# Substitutions in a helical minibinder against ribosomal protein uL13

The starting design was a 70-residue helical minibinder modelled against bacterial large ribosomal subunit protein uL13.

Target: MKTHQPKIAEIQRNWHLMDASKEPLGRLASSAAYLLIGKQRIDYAPNYDMGDYVVVNNAEKVNVTGKKSSQKVYRSHSGYPGGFKEVTFKRLLEKKPEEIIRKAVFGMLPDNRLKKFRMKRLMIVRDGSNPYADKFNNK

Starting design: QDILEFLEEQFDQFKEEMENAESIDEFENTLISFIAIGIVYLELNPSEEIEELFQERYEEFDRMYEEFEQ

Predicted complex (target, then binder):
Amino acid sequence: MKTHQPKIAEIQRNWHLMDASKEPLGRLASSAAYLLIGKQRIDYAPNYDMGDYVVVNNAEKVNVTGKKSSQKVYRSHSGYPGGFKEVTFKRLLEKKPEEIIRKAVFGMLPDNRLKKFRMKRLMIVRDGSNPYADKFNNK
Amino acid sequence: QDILEFLEEQFDQFKEEMENAESIDEFENTLISFIAIGIVYLELNPSEEIEELFQERYEEFDRMYEEFEQ
């Protein structure tokens, strides 16, 4: 499809690498959404798609407890006194860690016509590799 | 609006999607959405009310998941 906006084709989009093991899920998702929207750019406009690419690696190691280290927002380490089955949670994490991150980022993006384009610039990698490393060398 | 009211509406919508799921994959995708949103909102807006809501709904959806696998 040919664009009617030549400025879109001229947009230089940066690539960002985020390590899912280093941040709690909410912070990871918020930071990714910020970059996908392009709010870091001086020429940012809410109705114009100026967002960057985001690669999230180590998805299998995503931190979903809400804490990066020793502090918890829940009162105790076992927040499951009768219903929160750790097995189901772990099984879904092992099976679909990329989708947990994708759904979290999706929930952080505004519901508008740009949302699908922003989500297409989110790349999630299960392990610690970066298959998009070539893109980061655009100097 | 009220974050708790928003989450209750979202979780009700997820419940309906799980009840209508035609495959385990559809059920799991909705369950993943529930988990992701709940964890993110608790991390960014910690409150006992949100925690209790998430816990109650997780227990319900976990039971539905077990029944689906049977």

Binder helix 2 laid L31, I32, I35, A36, I39, V40 and L44 along a largely nonpolar target surface that included L25, G26, F89, L92, I100, A104 and M108. Helix 3 ran beside target F84, K85, T88 and R91. All structures and outcomes here were computed, and none was measured experimentally. Each mutant was compared with the best design so far, called the reference. Substitutions always refer to the binder.

## 1. Q55->R and E59->A

Neither original helix 3 residue had a steady target contact. The mutant ranked about level with the reference. R55 only grazed target G82 and G83, and A59 made no lasting contact, so the interface probably gained little.

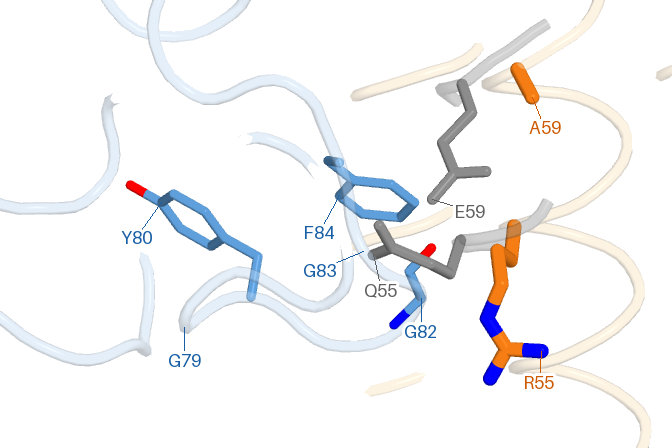
Q55->R and E59->A near target Y80, G82, G83 and F84, with old side chains gray, new ones orange and target residues blue. These views use one predicted model apiece and draw its polar contacts as dashes; the discussion ignores those that don't recur across predictions.

## 2. F54->Y

F54, in helix 3, had no stable contact with the target. Predicted binding was essentially unchanged, and phenylalanine was kept. The added hydroxyl found no steady partner, although binder A36 picked up target I100.

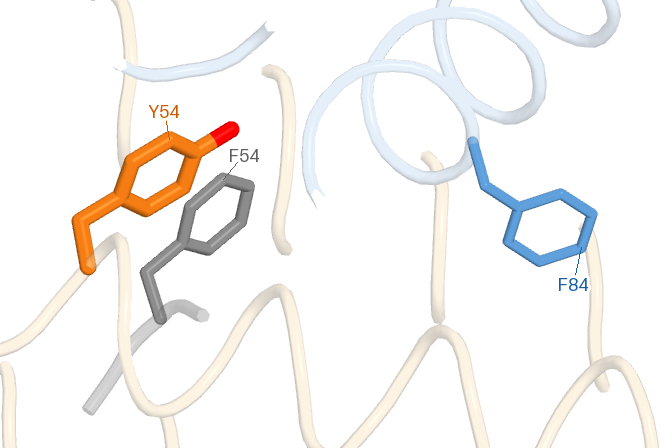
F54->Y with target F84.

## 3. N29->D and I35->Y

In helix 2, N29 had hydrogen-bonded to target K96, and I35 had rested against target F89. Predicted affinity was higher, and this mutant became the reference. D29 formed a salt bridge with target K103 despite lying near the like-charged target E99, while Y35 stayed against F89. Either charge pairing or aromatic packing could have contributed.

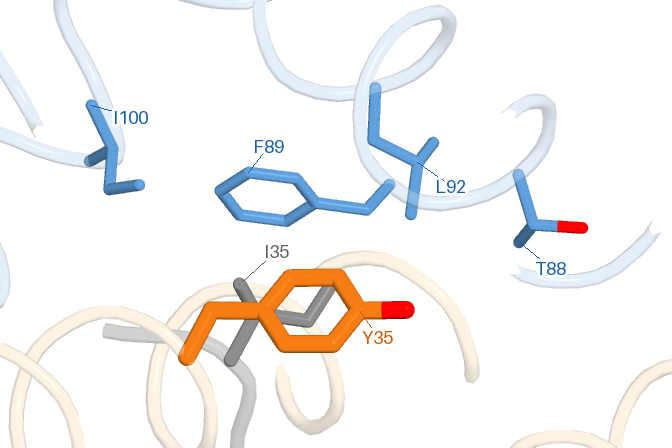
I35->Y among target T88, F89, L92 and I100.

## 4. V40->Y

V40 had nestled among target L25, G26, A104 and M108. The substitution produced a large predicted loss, and the complex could no longer be modelled reliably. A site that held valine close to glycine and alanine probably lacked room for a phenol ring.

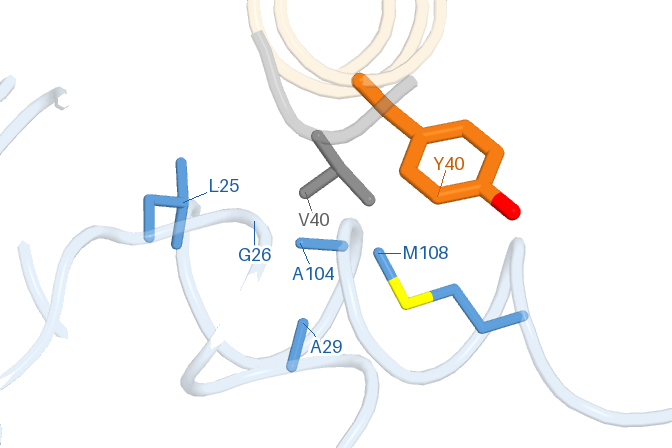
V40->Y among target L25, G26, A104 and M108.

## 5. S33->Q and Y65->Q

S33 had touched target K103, while Y65 in helix 3 had leaned on target T88 and hydrogen-bonded to R91. The mutant ranked far lower. Q33 still reached K103, but Q65 had no steady contact, and the salt bridge from binder E69 to target R91 disappeared. Losing the ring may have loosened helix 3, though a cost at position 33 was also possible.

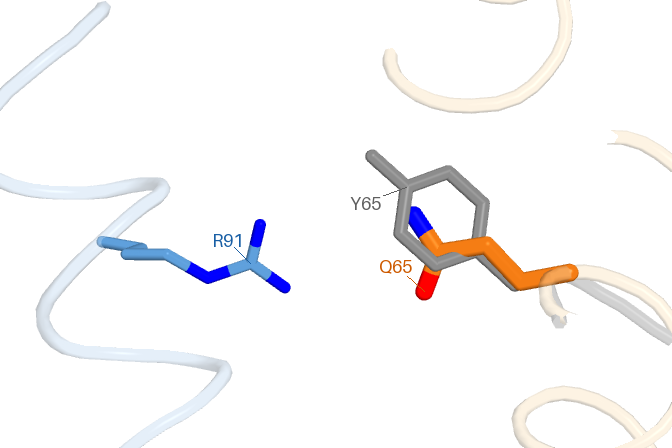
Y65->Q near target R91, with the old binder laid onto the new pose.

## 6. F54->L and E66->D

In the current reference, F54 lay against target Y74 and E66 against target F84. The ranking barely moved, so the reference stood. Both shorter side chains lost their contacts, the binder shifted, and its I39 gained packing with target L25. The lost contacts were apparently dispensable or offset.

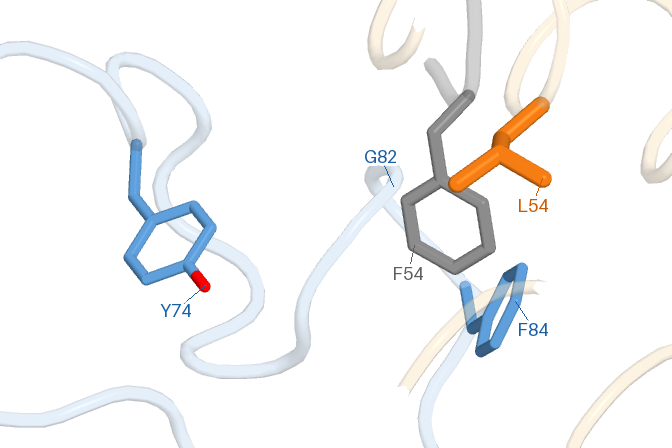
F54->L near target Y74, G82 and F84.

## 7. F54->Y

This substitution was repeated on the design carrying D29 and Y35, where F54 touched target Y74. This time there was a predicted gain, and Y54 was carried forward. Y54 had no steady target contact, and binder D62 lost its packing with target K85, so the contacts did not explain the gain. The contrast with mutant 2 suggested a dependence on the surrounding sequence.

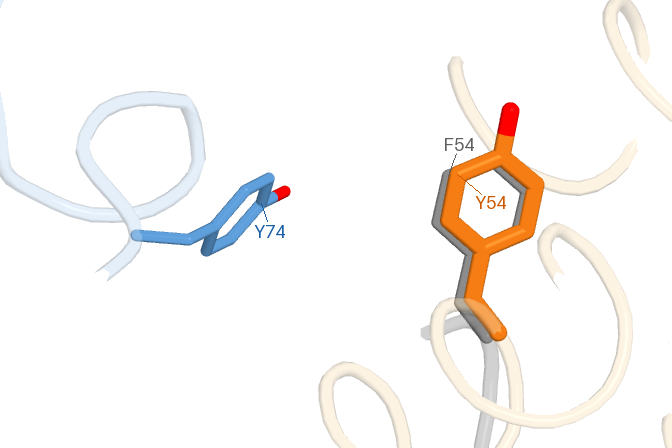
F54->Y near target Y74.

## 8. Y35->A and E43->L

Y35 had covered target F89. E43 had lain against target P24 and G26, hydrogen-bonding to the backbone of G26 and R27. Predicted binding was sharply reduced, and no dependable binding arrangement emerged. Alanine removed a broad packing surface and leucine's side chain cannot form hydrogen bonds, so either change could have been responsible.

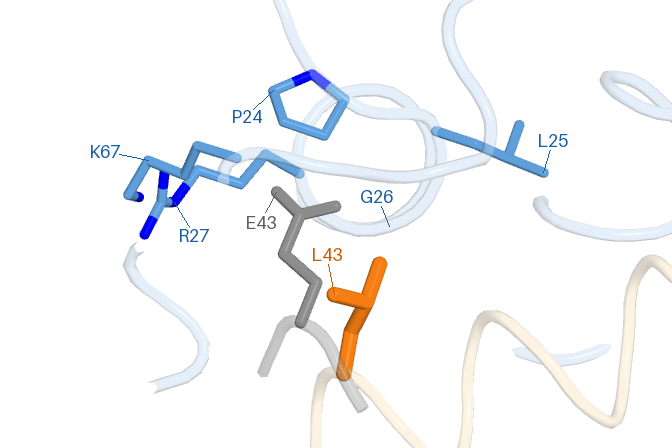
E43->L near target P24, G26, R27 and K67.

## 9. D2->S, I37->Y and E43->Q

D2, in the N-terminal loop, had no steady target contact, I37 only brushed target K103 and G107, and E43 bonded to the backbone of target G26 and R27. The mutant ranked higher and became the reference.

S2 remained uninvolved. Y37 settled against target G107, and Q43 hydrogen-bonded to the backbone of target G26 and T65. Binder Y41 also gained a hydrogen bond to the target G107 backbone and packing with M108, while binder D62 lost its bond to target T88. Glycine leaves backbone accessible to a flat ring, and an amide can both donate and accept hydrogen bonds. Both features may have helped, but neither was tested alone.

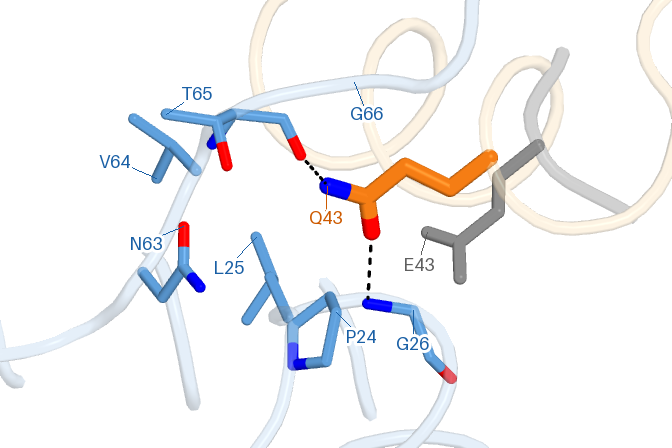
E43->Q near target P24, G26, V64 and T65.

## 10. I32->V, A36->I and E51->Y

I32 had contacted target L92, K96, E99 and I100, and A36 had fitted against target I100, K103 and A104. E51, in helix 3, had hydrogen-bonded to target S69. The mutant ranked much worse. The binder moved, bringing V32 to target L25, G26 and A104 and I36 to target F89 and I100, while Y51 lacked a partner. Extra bulk at position 36 may have displaced the helix, although the other changes could have contributed.

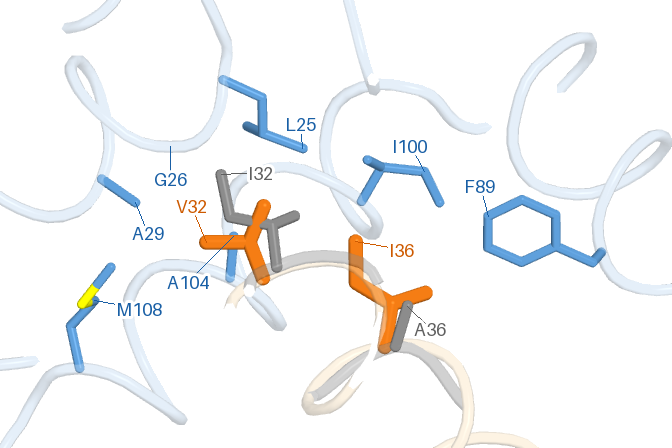
I32->V and A36->I near target L25, F89, I100 and A104, with the old binder laid onto the new pose.

## 11. Y37->H and E48->M

Y37 had rested on target G107, whereas E48 in helix 3 had no steady contact. Predicted affinity was much lower. Neither new residue engaged the target, and binder Y41 lost its hold on target G107 and M108. The smaller, more polar histidine ring probably supported this patch less well.

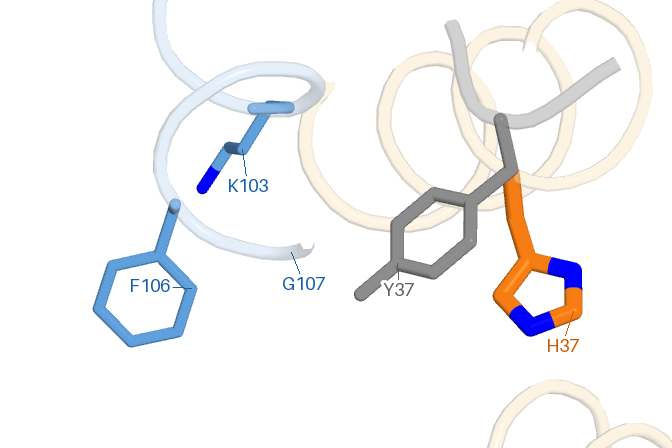
Y37->H near target K103, F106 and G107.

## 12. Y37->K, Q43->V and L44->N

Y37 had covered target G107, Q43 had bonded to the backbone of target G26 and T65, and L44 had contacted target G26 and M108. A large predicted loss followed. In the shifted complex, K37 had no steady partner, V43 touched G26 and M108 without hydrogen bonding, and N44 scarcely reached M108. New salt bridges from binder D25 and E28 to target K96 apparently could not compensate.

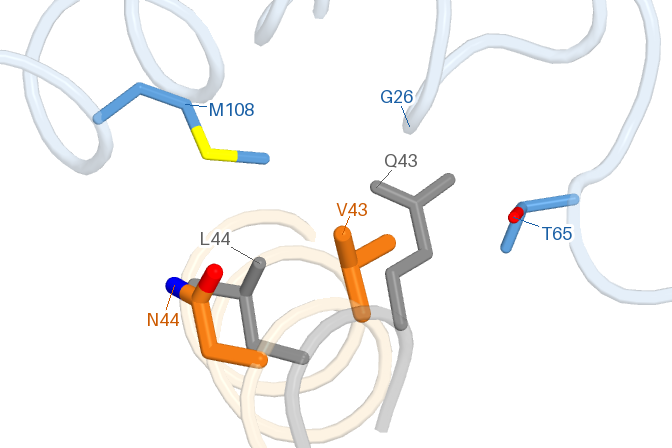
Q43->V and L44->N near target G26, T65 and M108, with the old binder laid onto the new pose.

## 13. Y54->S

Y54 had made no persistent target contact. With serine, the design ranked lower. S54 also lacked a partner, and binder E51 lost its hydrogen bond to target S69. A large side chain here may have helped position helix 3 indirectly, consistent with leucine having been tolerated in mutant 6.

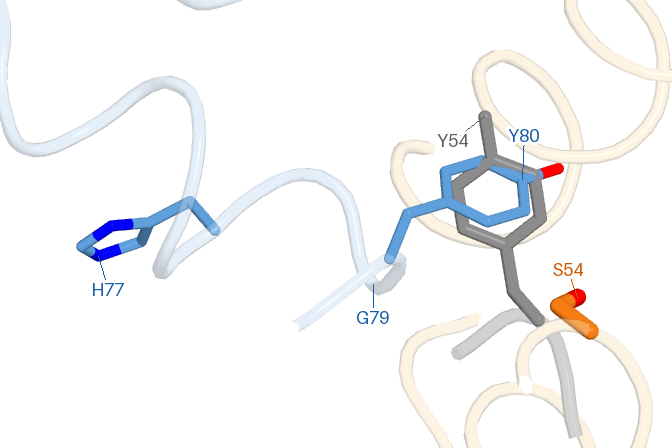
Y54->S near target H77, G79 and Y80.

## 14. S33->G and S47->L

S33 had lain against target K103, and loop residue S47 had only skimmed target S69. Predicted binding was greatly reduced. G33 hardly touched K103, and L47 made no steady contact. Binder D29 switched its salt bridge from target K103 to K96, and binder V40 left target A104. Glycine may have destabilized helix 2, though the loop substitution could also have mattered.

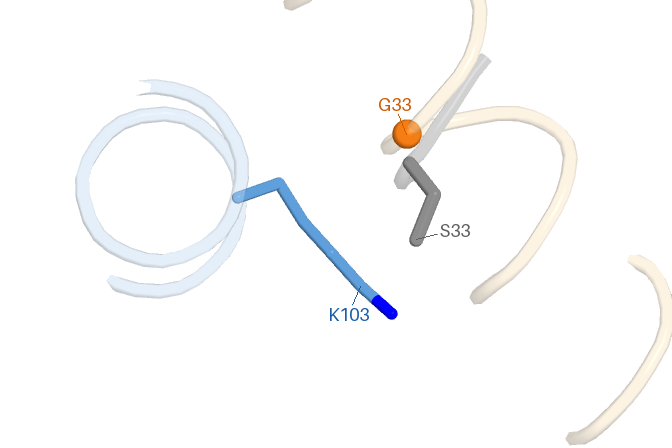
S33->G beside target K103.

## 15. E49->D and F61->Y

Neither helix 3 residue had engaged the target steadily. The mutant ranked much like the reference, which was retained. The new residues also stayed out of contact, plausibly explaining their tolerance. Binder D62 regained its hydrogen bond to target T88, while binder Y41 lost target G107 and M108, showing that those Y41 contacts could lapse without a clear predicted cost.

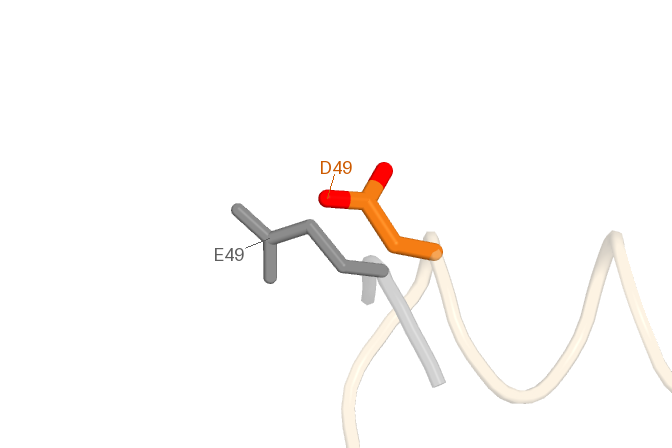
E49->D, with no target residue close enough to be drawn.

## 16. S33->N and E69->Y

S33 had touched target K103, while E69 no longer had a steady partner. The mutant ranked far worse. N33 kept the K103 contact and Y69 found none, but binder Y41 and L44 both lost target M108. Every mutant replacing S33 had fallen sharply, suggesting a preference for serine, although each carried a second substitution.

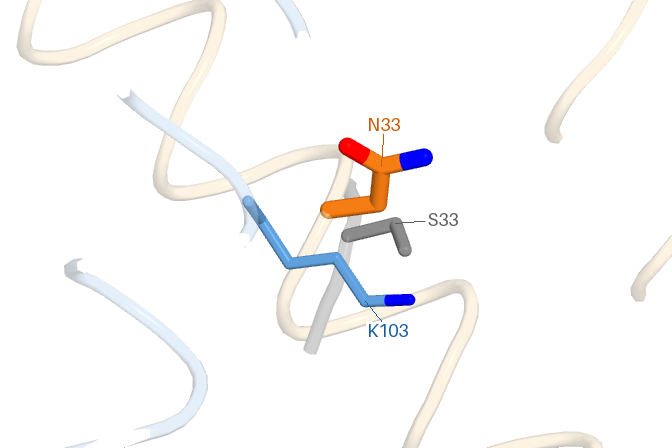
S33->N beside target K103.

## The final design and what the target favors

The best design was mutant 9, which carried D2->S, N29->D, I35->Y, I37->Y, E43->Q and F54->Y. It ranked far higher than the start, with a confidently predicted interface.

Final design: QSILEFLEEQFDQFKEEMENAESIDEFEDTLISFYAYGIVYLQLNPSEEIEELYQERYEEFDRMYEEFEQ

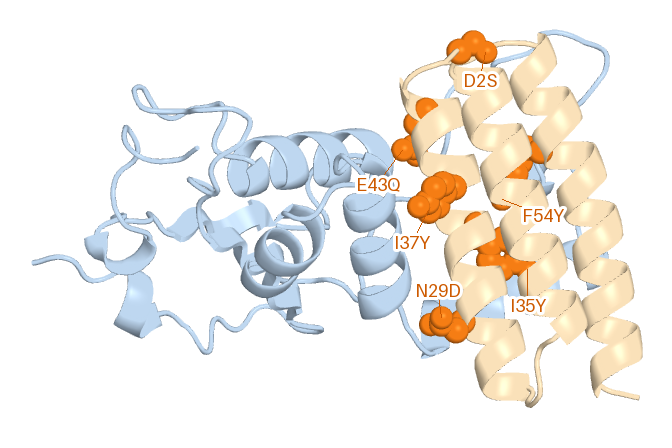
The whole final complex, with the target pale blue, the binder pale orange and side chains that differ from the start as orange spheres.

The predictions favored a nonpolar face on binder helix 2: L31 and I32 against target L92, Y35 and I39 against target F89, compact A36 and V40 against target A104, and L44 against target M108. Around that core, they favored an aromatic ring at 37 over target G107, a hydrogen-bonding side chain at 43 for the backbone near target G26, and acidic D29 and small S33 beside target K103. On helix 3, the best model used Y58 against target K85 and Y65 against target T88 and R91, with a large residue preferred at 54.

The clearest changes to avoid, according to the predictions, were tyrosine at 40 and serine at 54. Evidence from combined substitutions also argued against bulk at 36, nonpolar residues at 43, replacing S33, and removing the tyrosines at 35, 37 or 65.